Replacements in a minibinder against a Deinococcus DsbD domain protein

The target is a thiol:disulfide interchange protein DsbD N-terminal domain-containing protein from Deinococcus.

Target sequence: MIPALLLAATLGGAPSVPALTVSVRPPPGVGFNVRGPSLITVQAGTYRREFPLTGVPDPTYPDAFRAVRPLSVRLPARVRGPVTLHAHLFLCDRVSGVCTVQEHTRRVTLKAGTTVPVVLQLPAER

Starting binder sequence: NNGGIKIKSSIEKRKFKKDKDGSIIGDEEEIKTLKFETKEDYLLFLELVDTSPELKKIYEENTQ

Computed backbone of the complex, before any changes:
């Protein structure tokens, strides 16, 4: 009984390739407000998971991250259809002081065996 | 007053093209933006959303 469990744990250590990566690119002068709970929700059929974004500090502006780290998403093998990304982003312009909350809905087609790079280019506020 | 937060909302829709042979690729993007008149209104919104699930719903409904 015990040897079979150890064998399964050994086989489960193989690395996997992420299905997609998500990069978020704000316009110049715009950062991610540190108090805003920026996140990306990944949904495909019955699969749904929320990913809080990890900020990169701005040494000259402590109230906002200058960037968020790219997100790597691994999906269960059963997920084959299109993926919907819902990004909820809390943004402030460092110069004007204008703040926005943006919701991006992006549909992405997966490619088997390949990591699909997704770039969310944020529009300038108006 | 119901919070006193002044917001302008907008919606932008995008279609991505992969035009090697003029075909339209089906990837789509929709962007809903809430713009706060002042930073004070934005900070008040954050405080209210953190303390009230009901206000969080109102925010979500106003981003349609």
């Amino acid at each position: 009984m015990i040897p079979a469990l150890l064998l399964a744990a050994t086989l489960g250590g193989a690395p996997s390739v992420p299905a997609l990566t998500v990069s978020v690119r704000p316009p110049p002068g715009v950062g991610f407000n540190v108090r805003g709970p920026s996140l990306i929700t990944v949904q495909a059929g019955t699969y749904r998971r929320e990913f809080p974004l990890t900020g990169v500090p701005d040494p000259t502006y402590p109230d906002a991250f200058r960037a968020v780290r790219p997100l790597s998403v691994r999906l269960p093998a059963r997920v084959r259809g299109p993926v919907t990304l819902h990004a909820h982003l809390f943004l402030c312009d460092r110069v004007s002081g204008v703040c926005t909350v943006q919701e991006h809905t992006r549909r992405v087609t997966l490619k088997a065996g390949t990591t699909v790079p997704v770039v969310l280019q944020l529009p300038a506020e108006r | 007053n119901n919070g006193g937060i002044k917001i302008k909302s907008s919606i932008e829709k995008r279609k991505f093209k992969k035009d090697k042979d003029g075909s339209i690729i089906g990837d789509e993007e929709e962007i809903k933006t809430l713009k706060f008149e002042t930073k004070e209104d934005y900070l008040l919104f954050l405080e209210l959303v953190d303390t009230s699930p009901e206000l969080k719903k109102i925010y979500e409904e106003n981003t349609q």

All structures here are computer models, and every binding outcome is predicted from them rather than measured.

The first round puts glutamate in place of the binder's Tyr42 and is predicted to impair binding severely. Tyr42, on the first helix, lies against the target's Asn33, Phe90, Cys92 and Cys99 and hydrogen-bonds to Asn33. With glutamate, the binder has no reliable modelled position. Burying a charge on this largely nonpolar patch is probably costly, and the starting sequence remains the working design.

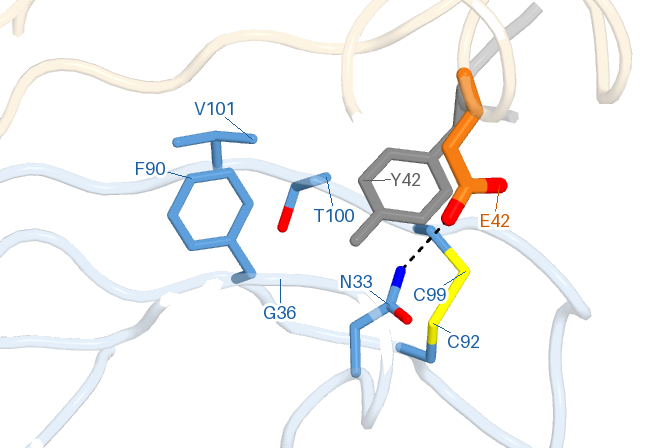
Glutamate in place of Tyr42 near the target's Asn33, Phe90, Cys92 and Cys99, with the old side chain gray, the new one orange and target residues blue. In every panel, a dashed line is a polar contact in that particular model; some don't hold up in repeat predictions, and the text doesn't count them.

The second round, with alanine in place of Ile24, is predicted to boost binding. Neither side chain at this loop position holds a lasting contact with the target. However, the neighboring Ile25 gains a backbone hydrogen bond to the target's Arg106, while the binder's Tyr59 leaves the target's Val101. The smaller residue may let the loop settle differently. Ala24 enters the working design.

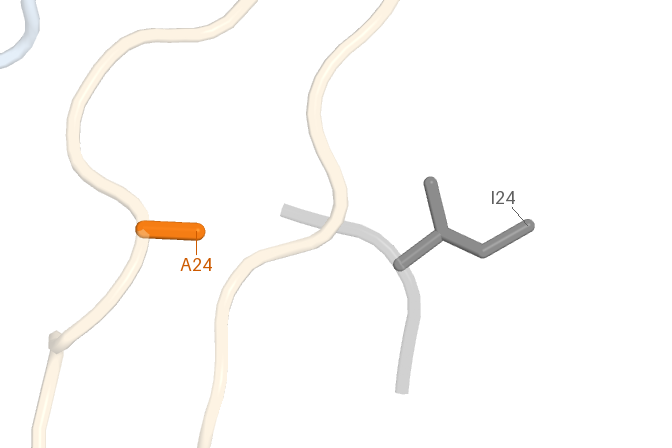
Alanine in place of Ile24, with the old binder overlaid on the new pose and no target residue close enough to draw.

Next come leucine in place of Glu30, tyrosine in place of Thr33 and valine in place of Phe36, for a large predicted loss. All sit on the binder's second strand, which pairs with a target strand. Glu30 and Phe36 form backbone hydrogen bonds with the target's Thr105 and Cys99. Thr33 rests on the target's Thr100 and Gln102, and Phe36 on its Thr100 and Val101. The variant cannot be placed with confidence. Losing the ring at position 36 may matter, but the replacements cannot be judged separately, and none is kept.

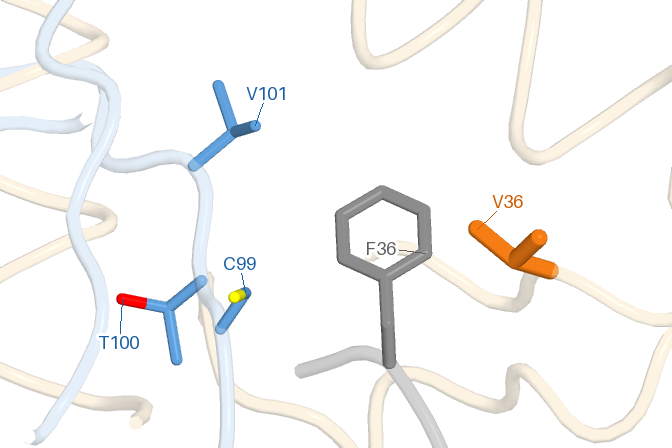
Valine in place of Phe36, overlaid on the earlier pose beside the target's Cys99, Thr100 and Val101.

With arginine in place of Thr63, on the second helix, predicted affinity decreases. Neither residue steadily touches the target. Elsewhere, the binder's Lys39 loses its packing against the target's Cys99, but the contacts offer no clear link between the two sites. Thr63 stays.

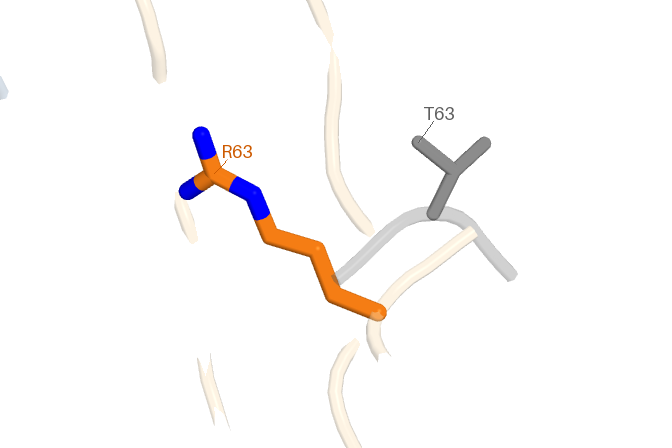
Arginine in place of Thr63, with the old binder overlaid on the new pose and no target residue within drawing range.

Isoleucine in place of Phe16 is predicted to diminish binding greatly. Both side chains reach from a loop to the target's Arg106. The binder's Lys39 gains a hydrogen bond to the target's Tyr61, while its Glu29 and Tyr42 lose theirs to the target's His104 and Asn33. A flat aromatic ring can stack against arginine's charged group, which branched isoleucine may be unable to imitate. Phe16 is retained.

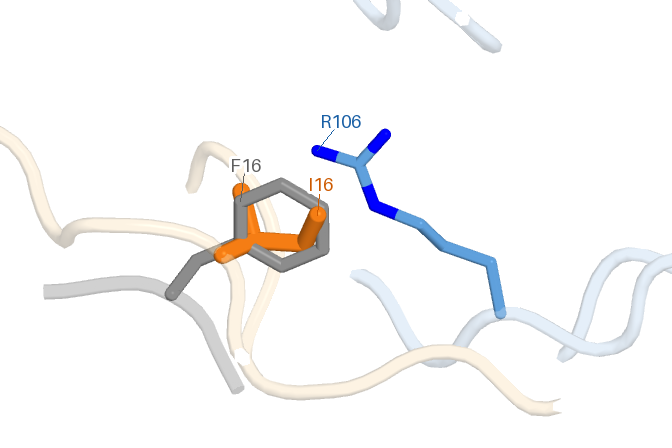
Isoleucine in place of Phe16 beside the target's Arg106.

The sixth round tries valine in place of Phe16, and predicted affinity is lower. Valine also touches the target's Arg106. The binder's Tyr59 returns to the target's Val101, but the Ile25 and Glu29 hydrogen bonds to the target disappear, as does the packing of Lys39. This again suggests a preference for the ring, although the contacts do not explain why valine costs less than isoleucine. The working design is unchanged.

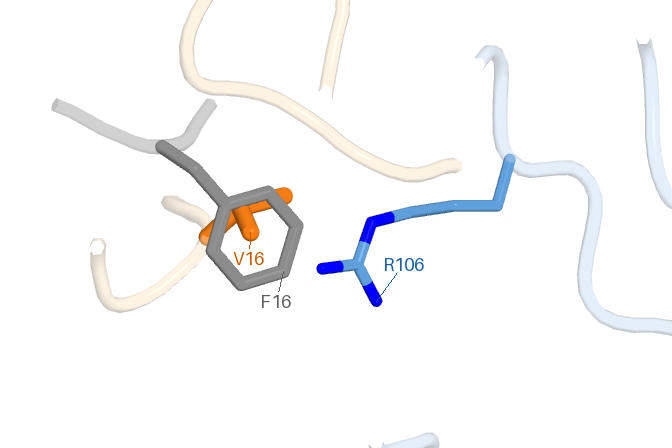
Valine in place of Phe16 beside the target's Arg106.

Combining alanine in place of Lys32, isoleucine in place of Leu34 and tryptophan in place of Tyr42 brings a large predicted loss. Positions 32 and 34 keep their backbone hydrogen bonds to the target's Glu103 and Val101. Tryptophan covers the tyrosine's patch and extends to the target's Thr100 and Val101, but lacks the bond to its Asn33. The binder's Asp50 gains a salt bridge to the target's Arg35, among other additions, while Ile25 and Lys39 lose contacts. New contacts need not mean a better fit. The larger ring may shift the helix, though either strand replacement could be responsible, and all are dropped.

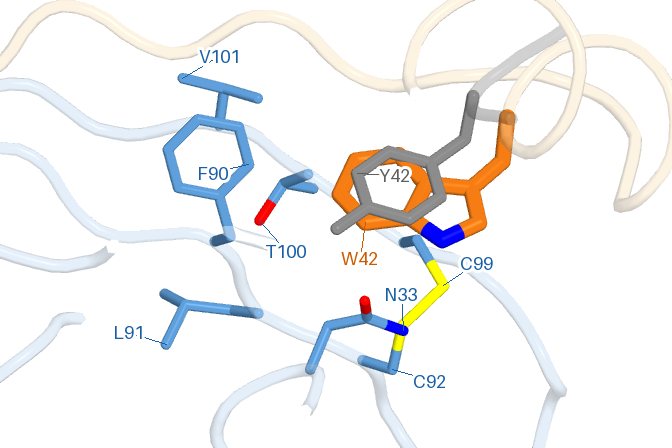
Tryptophan in place of Tyr42 among the target's Asn33, Phe90, Cys92, Cys99, Thr100 and Val101.

When aspartate is put in place of Tyr42, predicted affinity decreases sharply. As with glutamate, the modelling finds no dependable arrangement for the complex. A short, charged side chain presumably leaves the target's Phe90 and cysteines uncovered while giving up favorable contact with water. This variant is set aside.

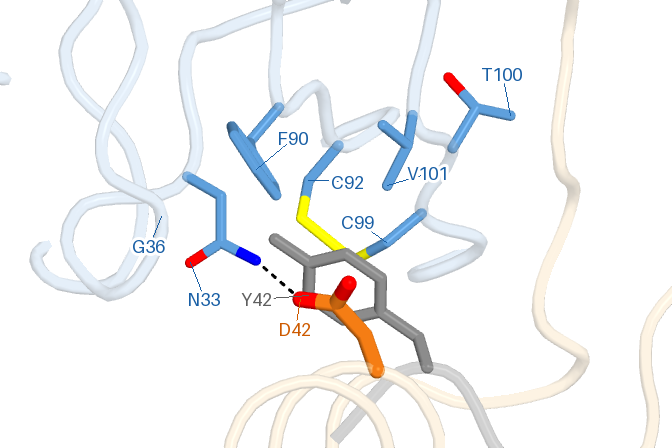
Aspartate in place of Tyr42 near the target's Asn33, Phe90, Cys92 and Cys99.

Tyrosine in place of Glu60, on the second helix, is predicted to impair binding. Glu60 sits near the target's similarly charged Glu103, whereas tyrosine only grazes the target's His88. The binder's Leu34 and Tyr59 gain packing on the target's Val101, Tyr42 switches its hydrogen bond from the target's Asn33 to the backbone of Leu91, and Ile25 loses its bond. Relieving a likely repulsion does not pay here, perhaps because the interface shifts elsewhere. Glu60 stays.

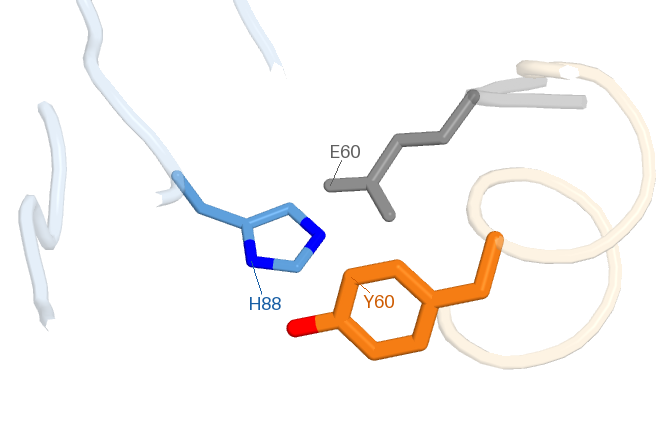
Tyrosine in place of Glu60 near the target's His88, with the old binder overlaid on the new pose.

The tenth round uses leucine in place of Ile31, glutamine in place of Leu34 and histidine in place of Tyr42, and predicted affinity is far lower. In the working design, Ile31 lies against the target's His104 and Pro123, Leu34 pairs with the backbone of its Val101, and Tyr42 covers the patch around its Phe90. The variant has no trustworthy modelled position. Greater polarity at 34 and 42 is a plausible but untested cause, and nothing is carried forward.

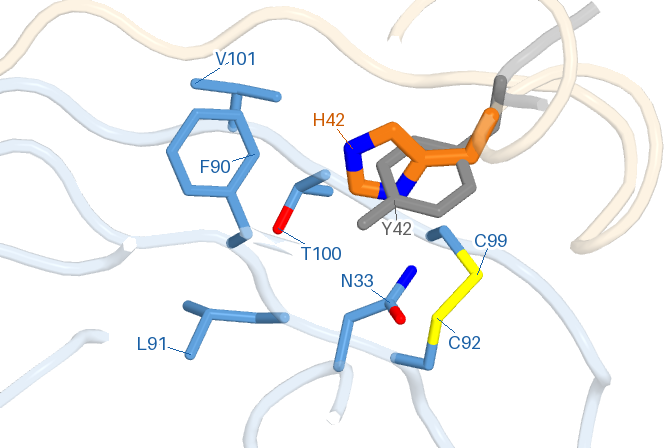
Histidine in place of Tyr42 near the target's Asn33, Phe90, Cys92 and Cys99.

Tyrosine in place of Phe16, arginine in place of Lys18 and glutamate in place of Lys35 together are predicted to diminish binding. Tyr16 still meets the target's Arg106, and loop position 18 has no stable target contact either way. Position 35 remains against the target's Val98 and Thr100, but its salt bridge with the target's Glu125 becomes a meeting of negative charges. That reversal is the likeliest cause, although it is not tested alone, and the binder's Lys39 and Tyr42 also lose contacts. The working design stands.

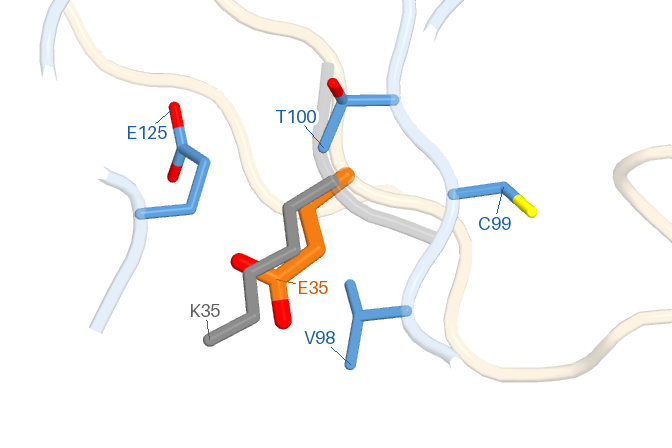
Glutamate in place of Lys35 beside the target's Val98, Thr100 and Glu125.

A large predicted loss follows from aspartate in place of Glu29, aspartate in place of Glu30 and histidine in place of Phe36. Glu29 had formed a hydrogen bond with the target's His104 and a salt bridge with its Arg106, while Glu30 and Phe36 took part in the strand pairing. The model now leaves the binder's placement uncertain. Aspartate generally suits strands poorly, and histidine is more polar than phenylalanine, so either effect may weaken this edge. The combination is discarded.

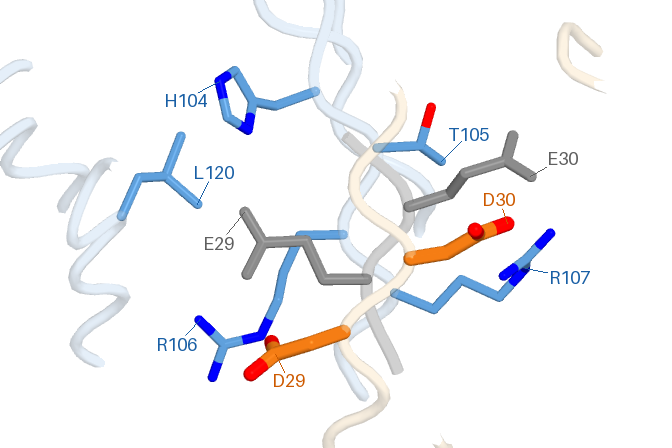
Aspartates in place of Glu29 and Glu30 near the target's His104, Thr105, Arg106 and Arg107.

The thirteenth round, with aspartate in place of Glu29, arginine in place of Glu30 and phenylalanine in place of Tyr42, is predicted to improve binding. Asp29 loses the bond to the target's His104 but keeps the salt bridge to its Arg106, and Arg30 preserves the backbone pairing with its Thr105. Phe42 gives up the hydrogen bond to the target's Asn33, yet covers the same patch and reaches Val101.

The binder's Asp21 and Ser23 also gain backbone bonds to the target's Lys111 and Thr109, while Ile25 loses its bond to Arg106. The binder's Arg14 trades a bond to the target's Gln121 for packing on Pro123. No single replacement can take the credit, but the tyrosine hydroxyl appears dispensable, and Asp29 is tolerated in this setting. All three join the working design.

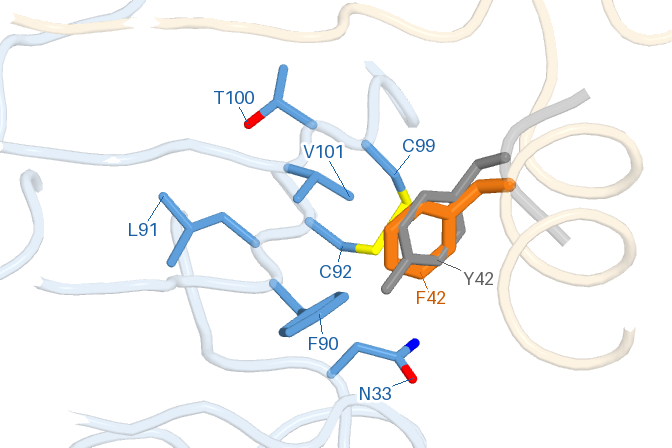
Phenylalanine in place of Tyr42 among the target's Asn33, Phe90, Cys92, Cys99 and Val101.

With lysine in place of Glu28, glutamate in place of Arg30 and lysine in place of Glu47, predicted affinity decreases greatly. Position 28 only brushes the target before and after, and position 30 keeps its backbone pairing. Lys47, on the first helix, loses the salt bridge that glutamate made to the target's Arg35. The binder's Ser23 and Ile25 also release the target's Thr109 and Arg107. Each new charge may be poorly matched, with lysines near the target's Arg107 and Arg35 and glutamate near its Glu103. None is adopted.

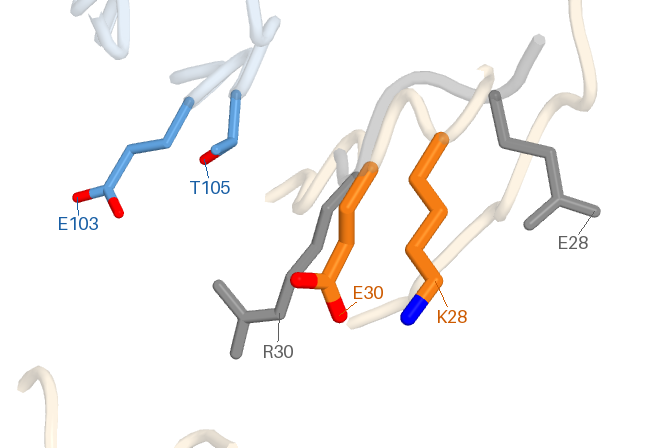
Glutamate in place of Arg30 and lysine in place of Glu28, with the target's Glu103 and Thr105.

Leucine in place of Asn62 gives a predicted gain. Asn62, on the second helix, has no persistent target contact, whereas leucine packs against the target's Val101. The binder's Arg30 also gains a salt bridge to the target's Glu103 and a hydrogen bond to Thr105, and Phe42 reaches the target's Thr100. A nonpolar side chain probably helps bury Val101 and seat the helix beside the paired strands. Leu62 is carried into the working design.

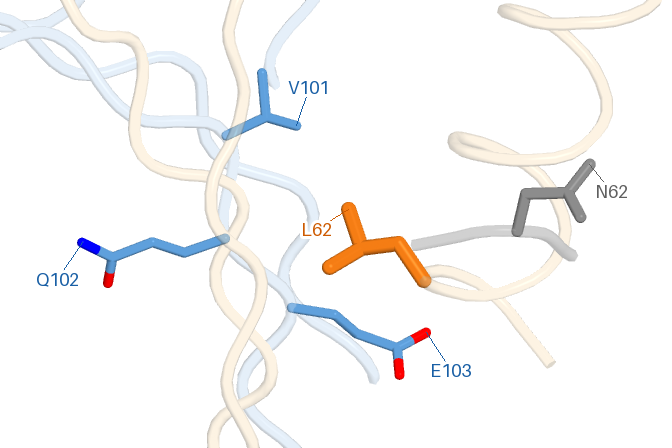
Leucine in place of Asn62 beside the target's Val101, Gln102 and Glu103, with the old binder overlaid on the new pose.

Isoleucine in place of Leu46 leaves predicted affinity essentially unchanged. From the first helix, both side chains contact the target's Arg35, Gly36 and Phe90, though the binder's Lys39 loses its hydrogen bond to the target's Tyr61. The site seems to accept either shape of similarly sized hydrocarbon. Leu46 stays.

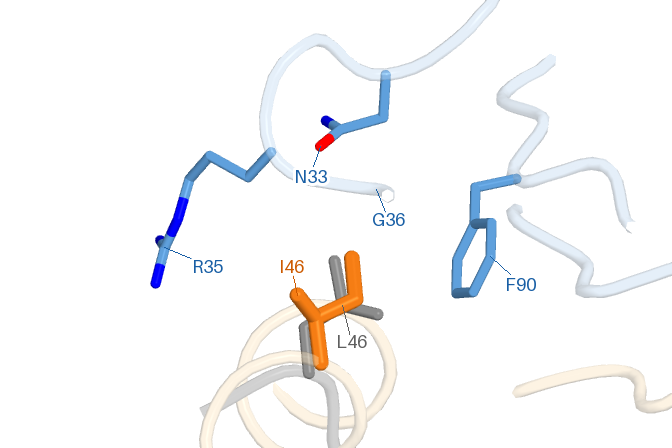
Isoleucine in place of Leu46 beside the target's Asn33, Arg35, Gly36 and Phe90.

Isoleucine in place of Phe45, on the same helix, is predicted to impair binding severely. Phe45 makes only glancing contact with the target's Val101, yet the variant cannot be confidently positioned. Direct contact hardly explains this, so the ring may instead support the binder's own fold. Phe45 is kept.

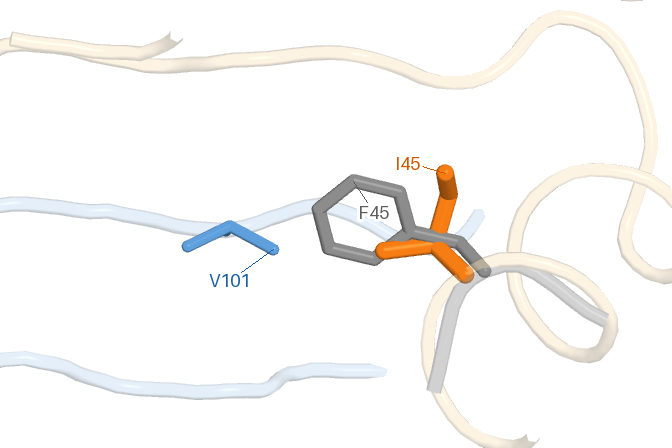
Isoleucine in place of Phe45 near the target's Val101.

With lysine in place of Arg14, on the first strand, predicted affinity is much lower. Arginine rests on the target's Pro123, while lysine finds no lasting partner. The binder's Asp21, Ser23 and Ile25 also lose contacts with the target's Lys111, Thr109 and Pro82, respectively. Since the charge is unchanged, arginine's broad, flat tip may be what matters, perhaps by helping to position the loop. Arg14 remains.

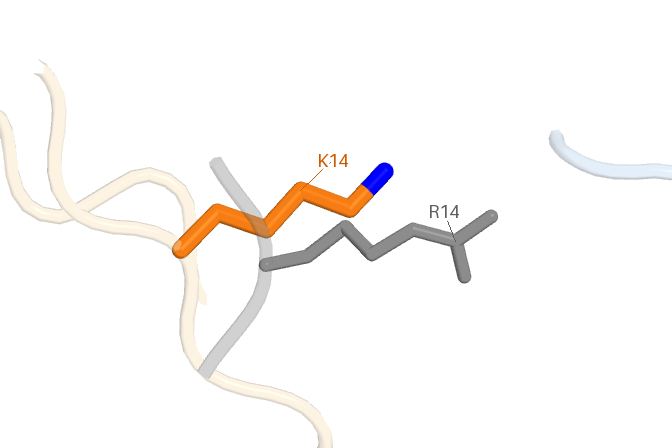
Lysine in place of Arg14, with the old binder overlaid on the new pose and no target residue near enough to show.

The best design overall is the one from the fifteenth round, carrying Ala24, Asp29, Arg30, Phe42 and Leu62. Its interface is modelled with confidence, and its predicted affinity is far higher than that of the starting binder.

Final binder sequence: NNGGIKIKSSIEKRKFKKDKDGSAIGDEDRIKTLKFETKEDFLLFLELVDTSPELKKIYEELTQ

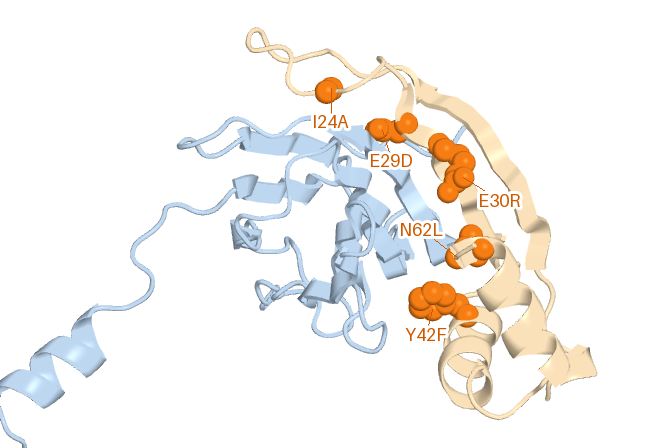
The whole final complex, with the target pale blue, the binder pale orange and side chains that differ from the start as orange spheres.

For this target, the predictions favor a binder strand whose positions 30, 32, 34 and 36 pair with the backbone of the target's Thr105, Glu103, Val101 and Cys99, supported by loop bonds to its Arg107, Thr109 and Lys111. Beside that strand, they favor nonpolar cover for the target's Phe90, Cys92, Cys99 and Val101. The binder supplies this with an uncharged aromatic ring at 42, leucine or isoleucine at 46, and leucine at 62. Phenylalanine at 16 and 45, arginine at 14 and the small alanine at 24 are also preferred.

Less certainly, because these positions change only in combinations, the predictions favor phenylalanine at 36, an acid at 29 facing the target's Arg106, arginine at 30 facing its Glu103, and lysine at 35. They argue against acids at 42, branched aliphatic residues at 16, isoleucine at 45, lysine at 14, tyrosine at 60 and arginine at 63, and against reversing charges that already have a partner on the target.